# Designing a minibinder against CSON013203

The surface this binder covers on CSON013203, a protein from the biting midge Culicoides sonorensis, combines helices, strands and loops, with aromatic and aliphatic side chains lying among charged ones. The binder is a 73-residue minibinder that meets it with two helices. Every structure and binding effect described here is computed, not measured.

Target sequence: MKLLILFLSISMKIKFLNSFGEFIPIMEEDFESCTSDKKYHRADLSNFKLITGKDRVFANGTVKFLKNIKSPWKVNFTTERMVNGVWQKGDVNRVMDDFCISKKNPSEPSYIVSKYIKDCPIKAGDIQEFKMVPTSVLPAYLPSDYRGEWRFYARSTYSDSKDGQVEDCSVISLEVMQK

Starting binder: SEEKEEKILEVIEEAVEYFRFMAEMAEEVREKLDDSDDDEEKEELEDQLPFIPALMKIIADYFIRKLEEILSQ

Structure prediction before any mutation:
Amino acid sequence: MKLLILFLSISMKIKFLNSFGEFIPIMEEDFESCTSDKKYHRADLSNFKLITGKDRVFANGTVKFLKNIKSPWKVNFTTERMVNGVWQKGDVNRVMDDFCISKKNPSEPSYIVSKYIKDCPIKAGDIQEFKMVPTSVLPAYLPSDYRGEWRFYARSTYSDSKDGQVEDCSVISLEVMQK
Amino acid sequence: SEEKEEKILEVIEEAVEYFRFMAEMAEEVREKLDDSDDDEEKEELEDQLPFIPALMKIIADYFIRKLEEILSQ
């Protein structure tokens, strides 16, 4: 009985390790604006970085708010993956209908960073500082299929964006590597 | 089909193993947090707790997509 339970536990861990791995993200580039004019219009990420440290990823720098932001603030996260030399749509995607609310939700993947951002309403001229704030704990247990190069996009539509159009777009490139 | 059923079962077994493992990790982090008297360690552990269920949500979608692929064959 005790030996069978131990064997089953070890077998499950071995099978799990073959299908999943311990992964770290390697930041290859800084955030860039992906709007057609290559500018940030409300949340300026020009001085905001994600830094891969030894055992975690850190957020460092500032986010400058160029205009007022109030609820709802829609954020659409999407990804791309490099597959056989071609960028394809990734399968990690999330729509937050109102980031002003979602930023307070501990169940959101962004919470570890978003909890530091000032609550809505945000006023033009507000600045959010980050002083090496941990954003994840490394390694992350991910499917082995997730290995490789990724682009992460965040597209924002604000409560008063013209015609409900995306007003801000940011992109960052990273590599998911097995530790 | 018999092949399809076998593939579905494999995905379900993988998912059960993953979520059991992640639940054990969350329990371990919570126990360490309760036992810690170091403020810096407590802050790090408090940051880990929300990350675990957030990752589980992402991987739940991964398993759903794997099942959808099998069913579409």

Each design mutates the parent sequence, meaning the best binder so far, and is compared with it. Residues belong to the binder unless marked as the target's.

1. Problem: What does F51Q/Y62E do? On helix 2, F51 rests against target S136, while Y62 packs on target P143 and Y146 and hydrogen-bonds to target D145. Solution: The design ranks lower, and no reliable bound structure emerges. Two aromatic rings are lost, and glutamate near target D145 may add repulsion.

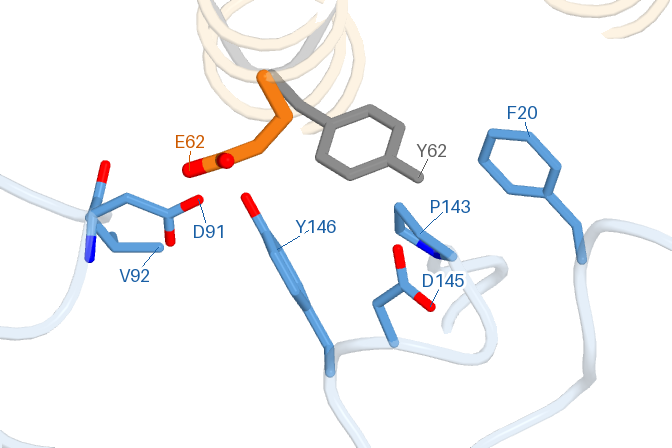
Y62E overlaid on the parent's pose near target P143, D145 and Y146, with the old side chain gray, the new one orange and target residues blue. Here and below, any dashes link polar atoms that lie close in one sampled model; some don't hold up in repeat predictions, and the text doesn't count them.

2. Problem: How does E43N/I59F fare? Both sit on helix 2, where E43 has no stable target contact and I59 packs against target F20 and P143. Solution: It is predicted to bind more weakly, and its placement is uncertain. A ring may be too bulky at 59, though E43N could also contribute.

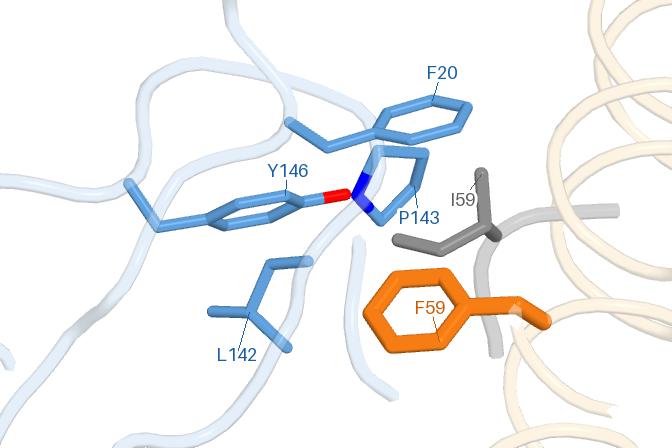
I59F beside target F20, L142, P143 and Y146.

3. Problem: What if F21Y/Y62F adds one hydroxyl and removes another? F21, on helix 1, lies against target F16 and Y141, and Y62 hydrogen-bonds to target D145. Solution: The pair is predicted to be deleterious, with no dependable docking. Phenylalanine cannot make that hydrogen bond, which is one possible cause.

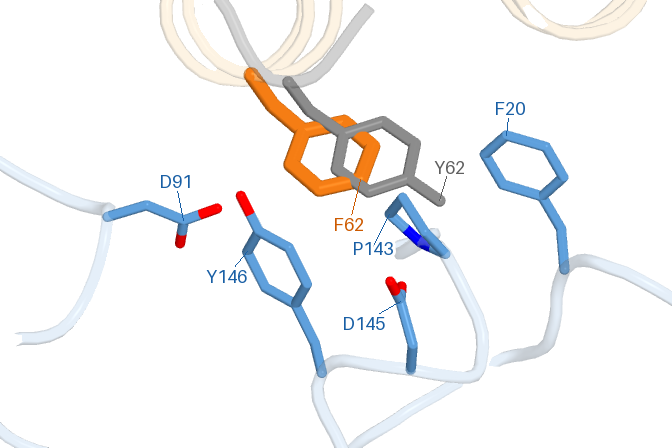
Y62F near target P143, D145 and Y146.

4. Problem: How do two leucines, E17L/F21L, suit helix 1? E17 touches target M12 and K15, and F21 touches target F16 and Y141. Solution: The change is predicted to be neutral, so the parent sequence stays. The leucine at 17 meets target M12 and F16, and L21 keeps both of the ring's partners, although E14 loses target S19 and F20. A smaller hydrophobe seems adequate at 21 in this pairing.

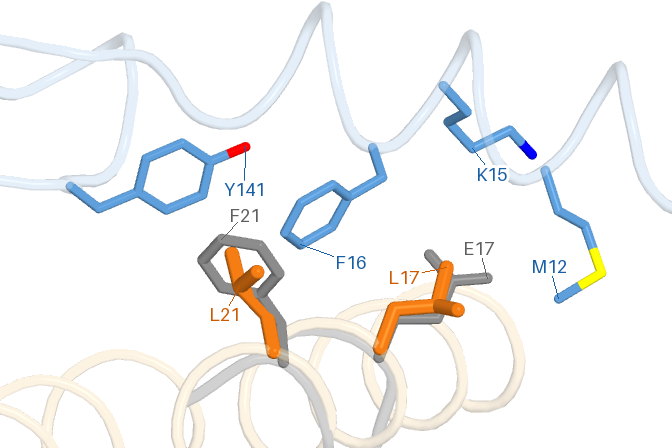
E17L/F21L with target M12, K15, F16 and Y141.

5. Problem: What comes of E17V/Y62F? It replaces the glutamate lying against target M12 and K15 and the tyrosine bonded to target D145. Solution: This design comes out behind in the prediction and has no well-defined binding mode. The missing hydroxyl is again a suspect, as is valine's modest helix propensity.

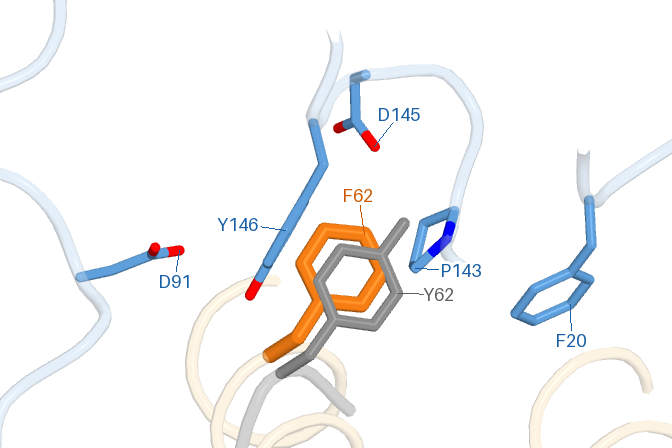
Y62F with target F20, D91, P143, D145 and Y146.

6. Problem: And E17P/Y62F, at the same two contact sites? Solution: It is predicted to diminish binding, and its position on the target is unresolved. Proline may distort helix 1, on top of any cost at 62.

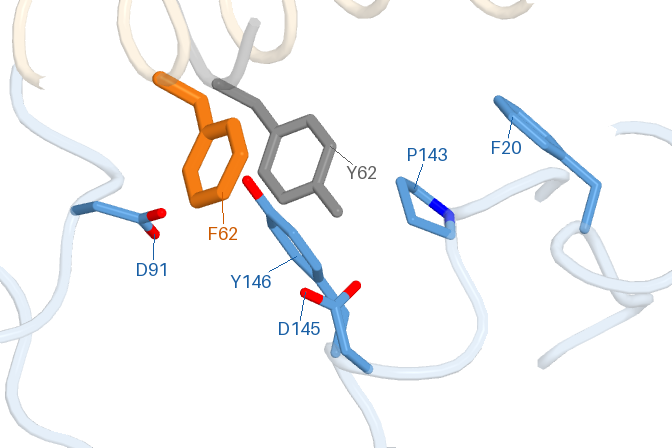
Y62F alongside target P143, D145 and Y146.

7. Problem: What happens with E44F/P50I on helix 2? E44 forms a salt bridge with target R56 but also sits near the like-charged target D55. P50 touches target P106 and Y111. Solution: The design is predicted to bind far more tightly and becomes the parent sequence. F44 packs across target D55, R56 and V137, I50 meets target I112, and M22 gains target Y141. The ring probably trades mixed electrostatics for broad packing, while removing proline may steady the helix. Their shares cannot be separated.

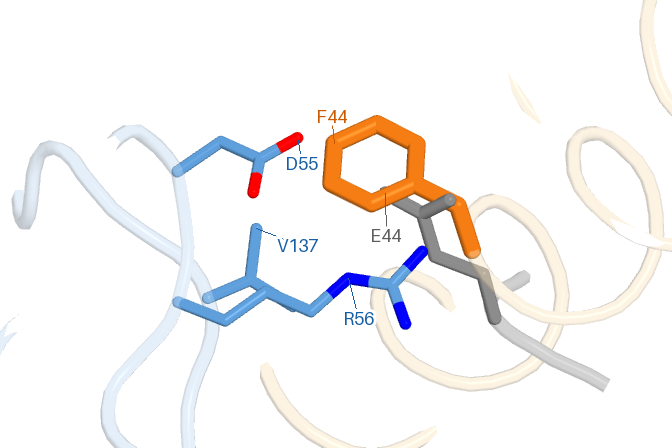
E44F beside target D55, R56 and V137.

8. Problem: What is the effect of F51M/K57R/I58V? In the new parent sequence, F51 contacts target I112, S136 and V137, K57 hydrogen-bonds to the backbone of target S107, and I58 packs on target V92 and P109. Solution: It ranks about level and is not kept. M51 retains target I112 and S136, and R57 keeps the backbone bond but nears the positive target R94. V58 loses stable contact, and M22 leaves target Y141. These conservative swaps appear tolerable together.

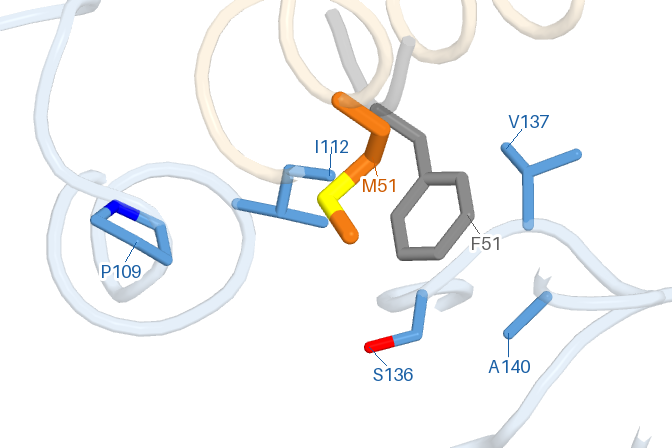
F51M among target P109, I112, S136, V137 and A140.

9. Problem: How does K57A/R65H play out? K57 bonds to the backbone of target S107, while R65 makes both a salt bridge and a backbone hydrogen bond with target D91. Solution: The design ranks lower. A57 has no lasting contact and H65 only grazes target D91, while M25 and I59 also lose packing. Histidine, shorter and mostly uncharged, is probably a poor partner for that aspartate.

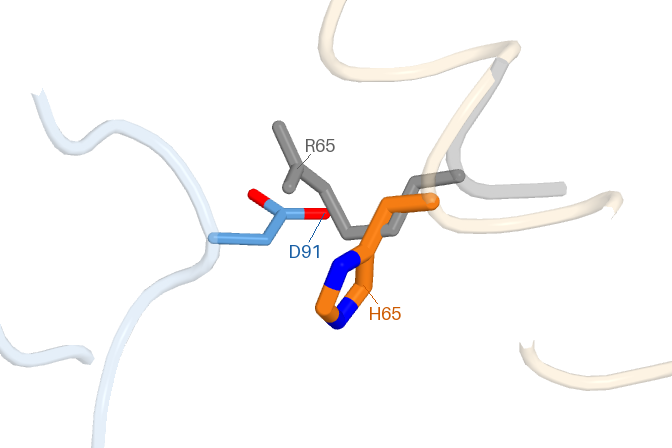
R65H next to target D91.

10. Problem: What about F63A/R65Q? F63, on helix 2, packs against target F20, and R65 pairs with target D91. Solution: Binding is predicted to be much weaker, with no trustworthy model of the complex. Giving up a ring and a salt bridge together plausibly loosens this end of the helix.

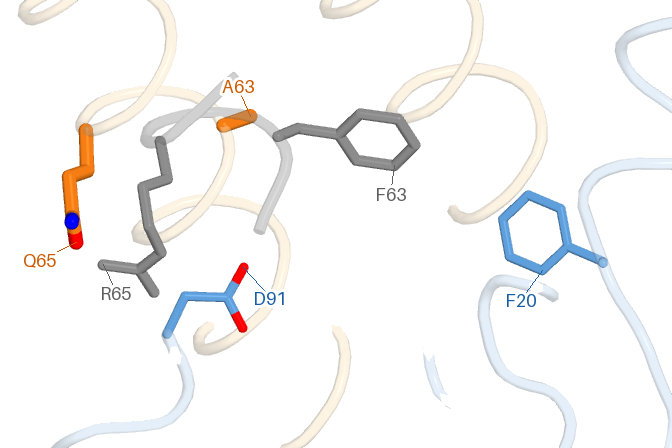
F63A/R65Q with target F20 and D91.

11. Problem: Does F44Y/D47E change anything? F44 covers target D55, R56 and V137, while D47 forms a salt bridge with target R56 and touches target P134. Solution: The prediction is essentially unchanged, and the parent sequence stands. Y44 keeps target D55 and R56 but not V137, and E47 preserves both contacts. Retaining a ring and an acid seems sufficient.

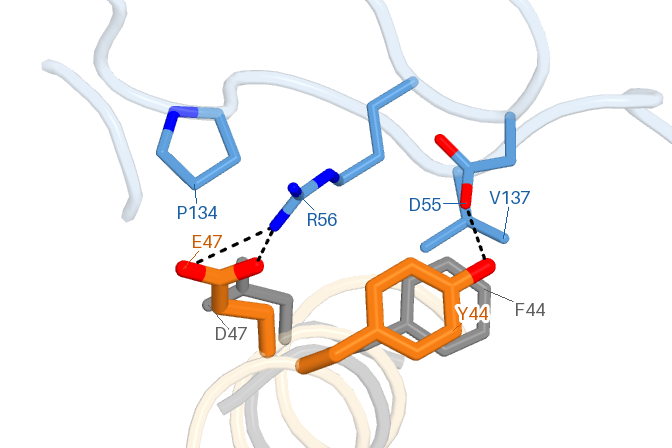
F44Y/D47E with target D55, R56, P134 and V137.

12. Problem: Where does E14D/F63Y lead? E14, on helix 1, now only brushes target F16 and S19, and F63 packs on target F20. Solution: The pair is predicted to boost binding greatly and is carried forward. D14 packs on target S19, while Y63 just skims target P143. Elsewhere, F21 takes up target F20 as I59 leaves it, Y62 packs on target D145, and K66 gains a salt bridge to that aspartate. The mutated residues' own contacts explain little, so the gain may come from the binder settling differently.

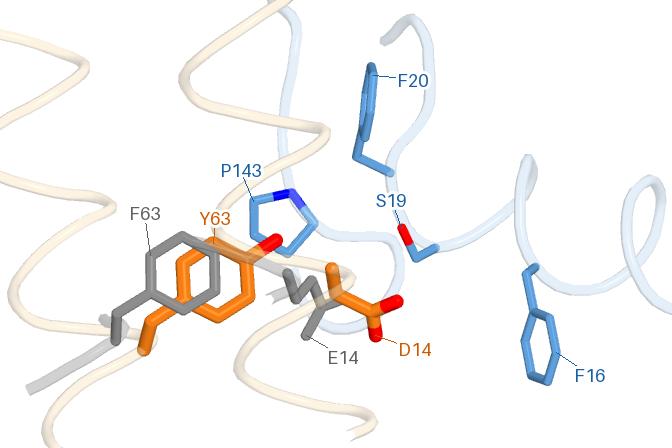
E14D/F63Y near target F16, S19, F20 and P143.

13. Problem: What does E5K/Y62F do to this parent sequence? E5, on helix 1, has no regular target contact. Y62 packs on target P143, D145 and Y146 and hydrogen-bonds to the aspartate. Solution: The design comes out behind in the prediction. F62 keeps the packing but loses the hydrogen bond, and K5 stays off the interface. D14 loses target S19, while Y18, I50 and Y63 gain packing. This is the clearest hint that the hydroxyl matters, although Y62F is never tested alone.

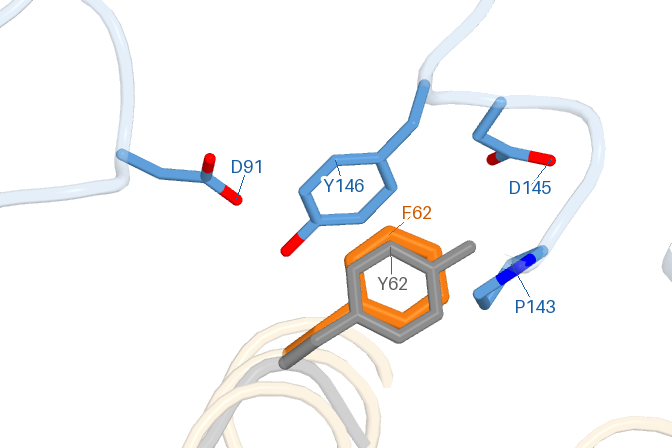
Y62F near target D91, P143, D145 and Y146.

14. Problem: How is L55Y/I58R received? On helix 2, L55 packs against target L142 and I58 against target P109. Solution: It ranks far lower. Y55 makes only glancing contact with target L138, Y141 and L142, and R58 with target P109. Both larger side chains may fit poorly, and arginine brings charge to a nonpolar contact.

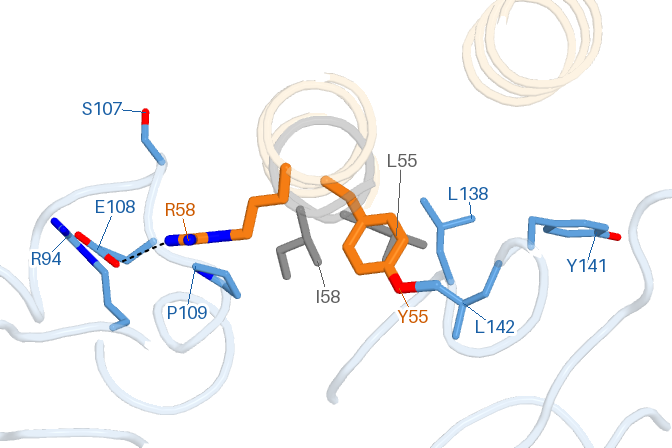
L55Y/I58R with target R94, P109, L138, Y141 and L142.

15. Problem: What follows from F51M/L55N/K57E? F51 lies on target I112 and S136, L55 lies on target L142, and K57 now scarcely reaches target S107. Solution: The trio is predicted to be beneficial and becomes the parent sequence. M51 packs on target I112 and V137, while N55 lightly touches target Y141 and E57 target R94. D47 regains its salt bridge to target R56 and I50 its contact with target I112, though I58 loses target P109 and R65 its backbone bond. An acid may suit the vicinity of target R94, but no single mutation can be credited.

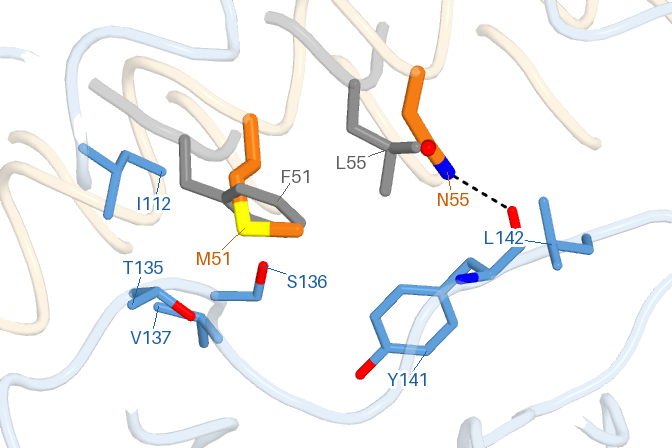
F51M/L55N with target I112, S136, V137, Y141 and L142.

16. Problem: What does D35N/P53A bring? Neither D35 on helix 1 nor P53 on helix 2 has a persistent target contact. Solution: It is predicted to bind more weakly. The replacements also stay off the interface, so contacts do not explain the result. An effect on the binder's own shape is possible.

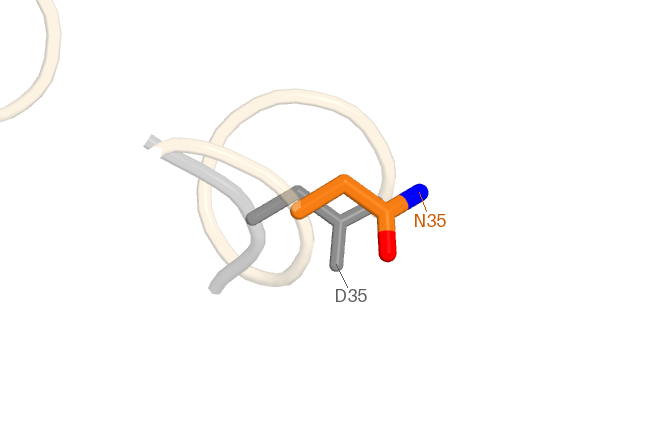
D35N, with no target residue near enough to draw.

17. Problem: How does F44I/M51S/I58L compare? F44 spans target D55, R56 and V137, M51 packs on target I112 and V137, and I58 touches target V92. Solution: The design falls far behind in the prediction. I44 keeps only target R56, S51 hardly reaches its neighbors, and L58 loses stable contact. E43 also loses a hydrogen bond to target Y116. Thinner packing at three sites is the likely cause.

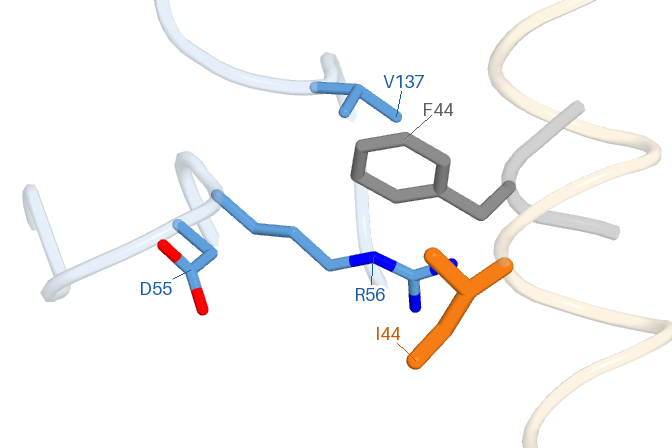
F44I beside target D55, R56 and V137.

The best binder is design 15, which carries E14D/E44F/P50I/F51M/L55N/K57E/F63Y. It ranks far higher than the start, and its interface is predicted with confidence.

Final binder: SEEKEEKILEVIEDAVEYFRFMAEMAEEVREKLDDSDDDEEKEFLEDQLIMIPANMEIIADYYIRKLEEILSQ

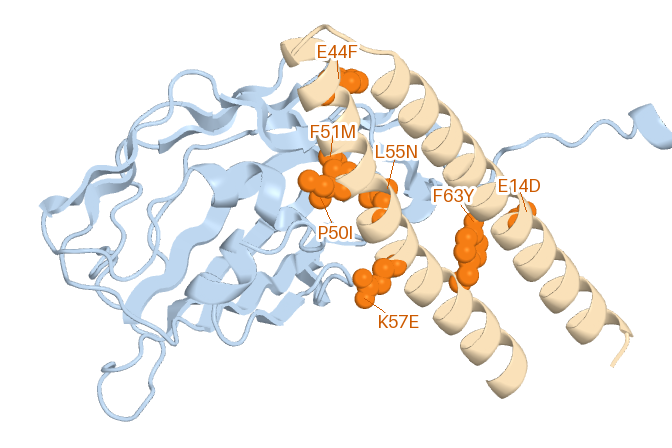
The final complex, with the target pale blue, the binder pale orange and side chains that differ from the start as orange spheres.

What does this target want? Since mutations always arrive in groups, the lessons for single positions are inferences. On helix 2, the predictions favor an aromatic ring at 44 over target D55 and R56, an acid at 47 near target R56 and K115, and sizeable hydrophobes at 50 and 51 against target I112. Farther along, they favor isoleucine at 58 and 59, tyrosine at 62 and lysine at 66 for target D145, and arginine at 65 for target D91. On helix 1, Y18, F21, M22 and M25 supply hydrophobic packing around target F20 and Y141, and the favored D14/Y63 pair is worth keeping together.

The predictions argue against removing the hydroxyl at 62 or the charge at 65, stripping the ring from 44 or 63, putting a small polar residue at 51, and adding bulk at 55, 58 or 59. They also caution against assuming that positions outside the interface are free to change.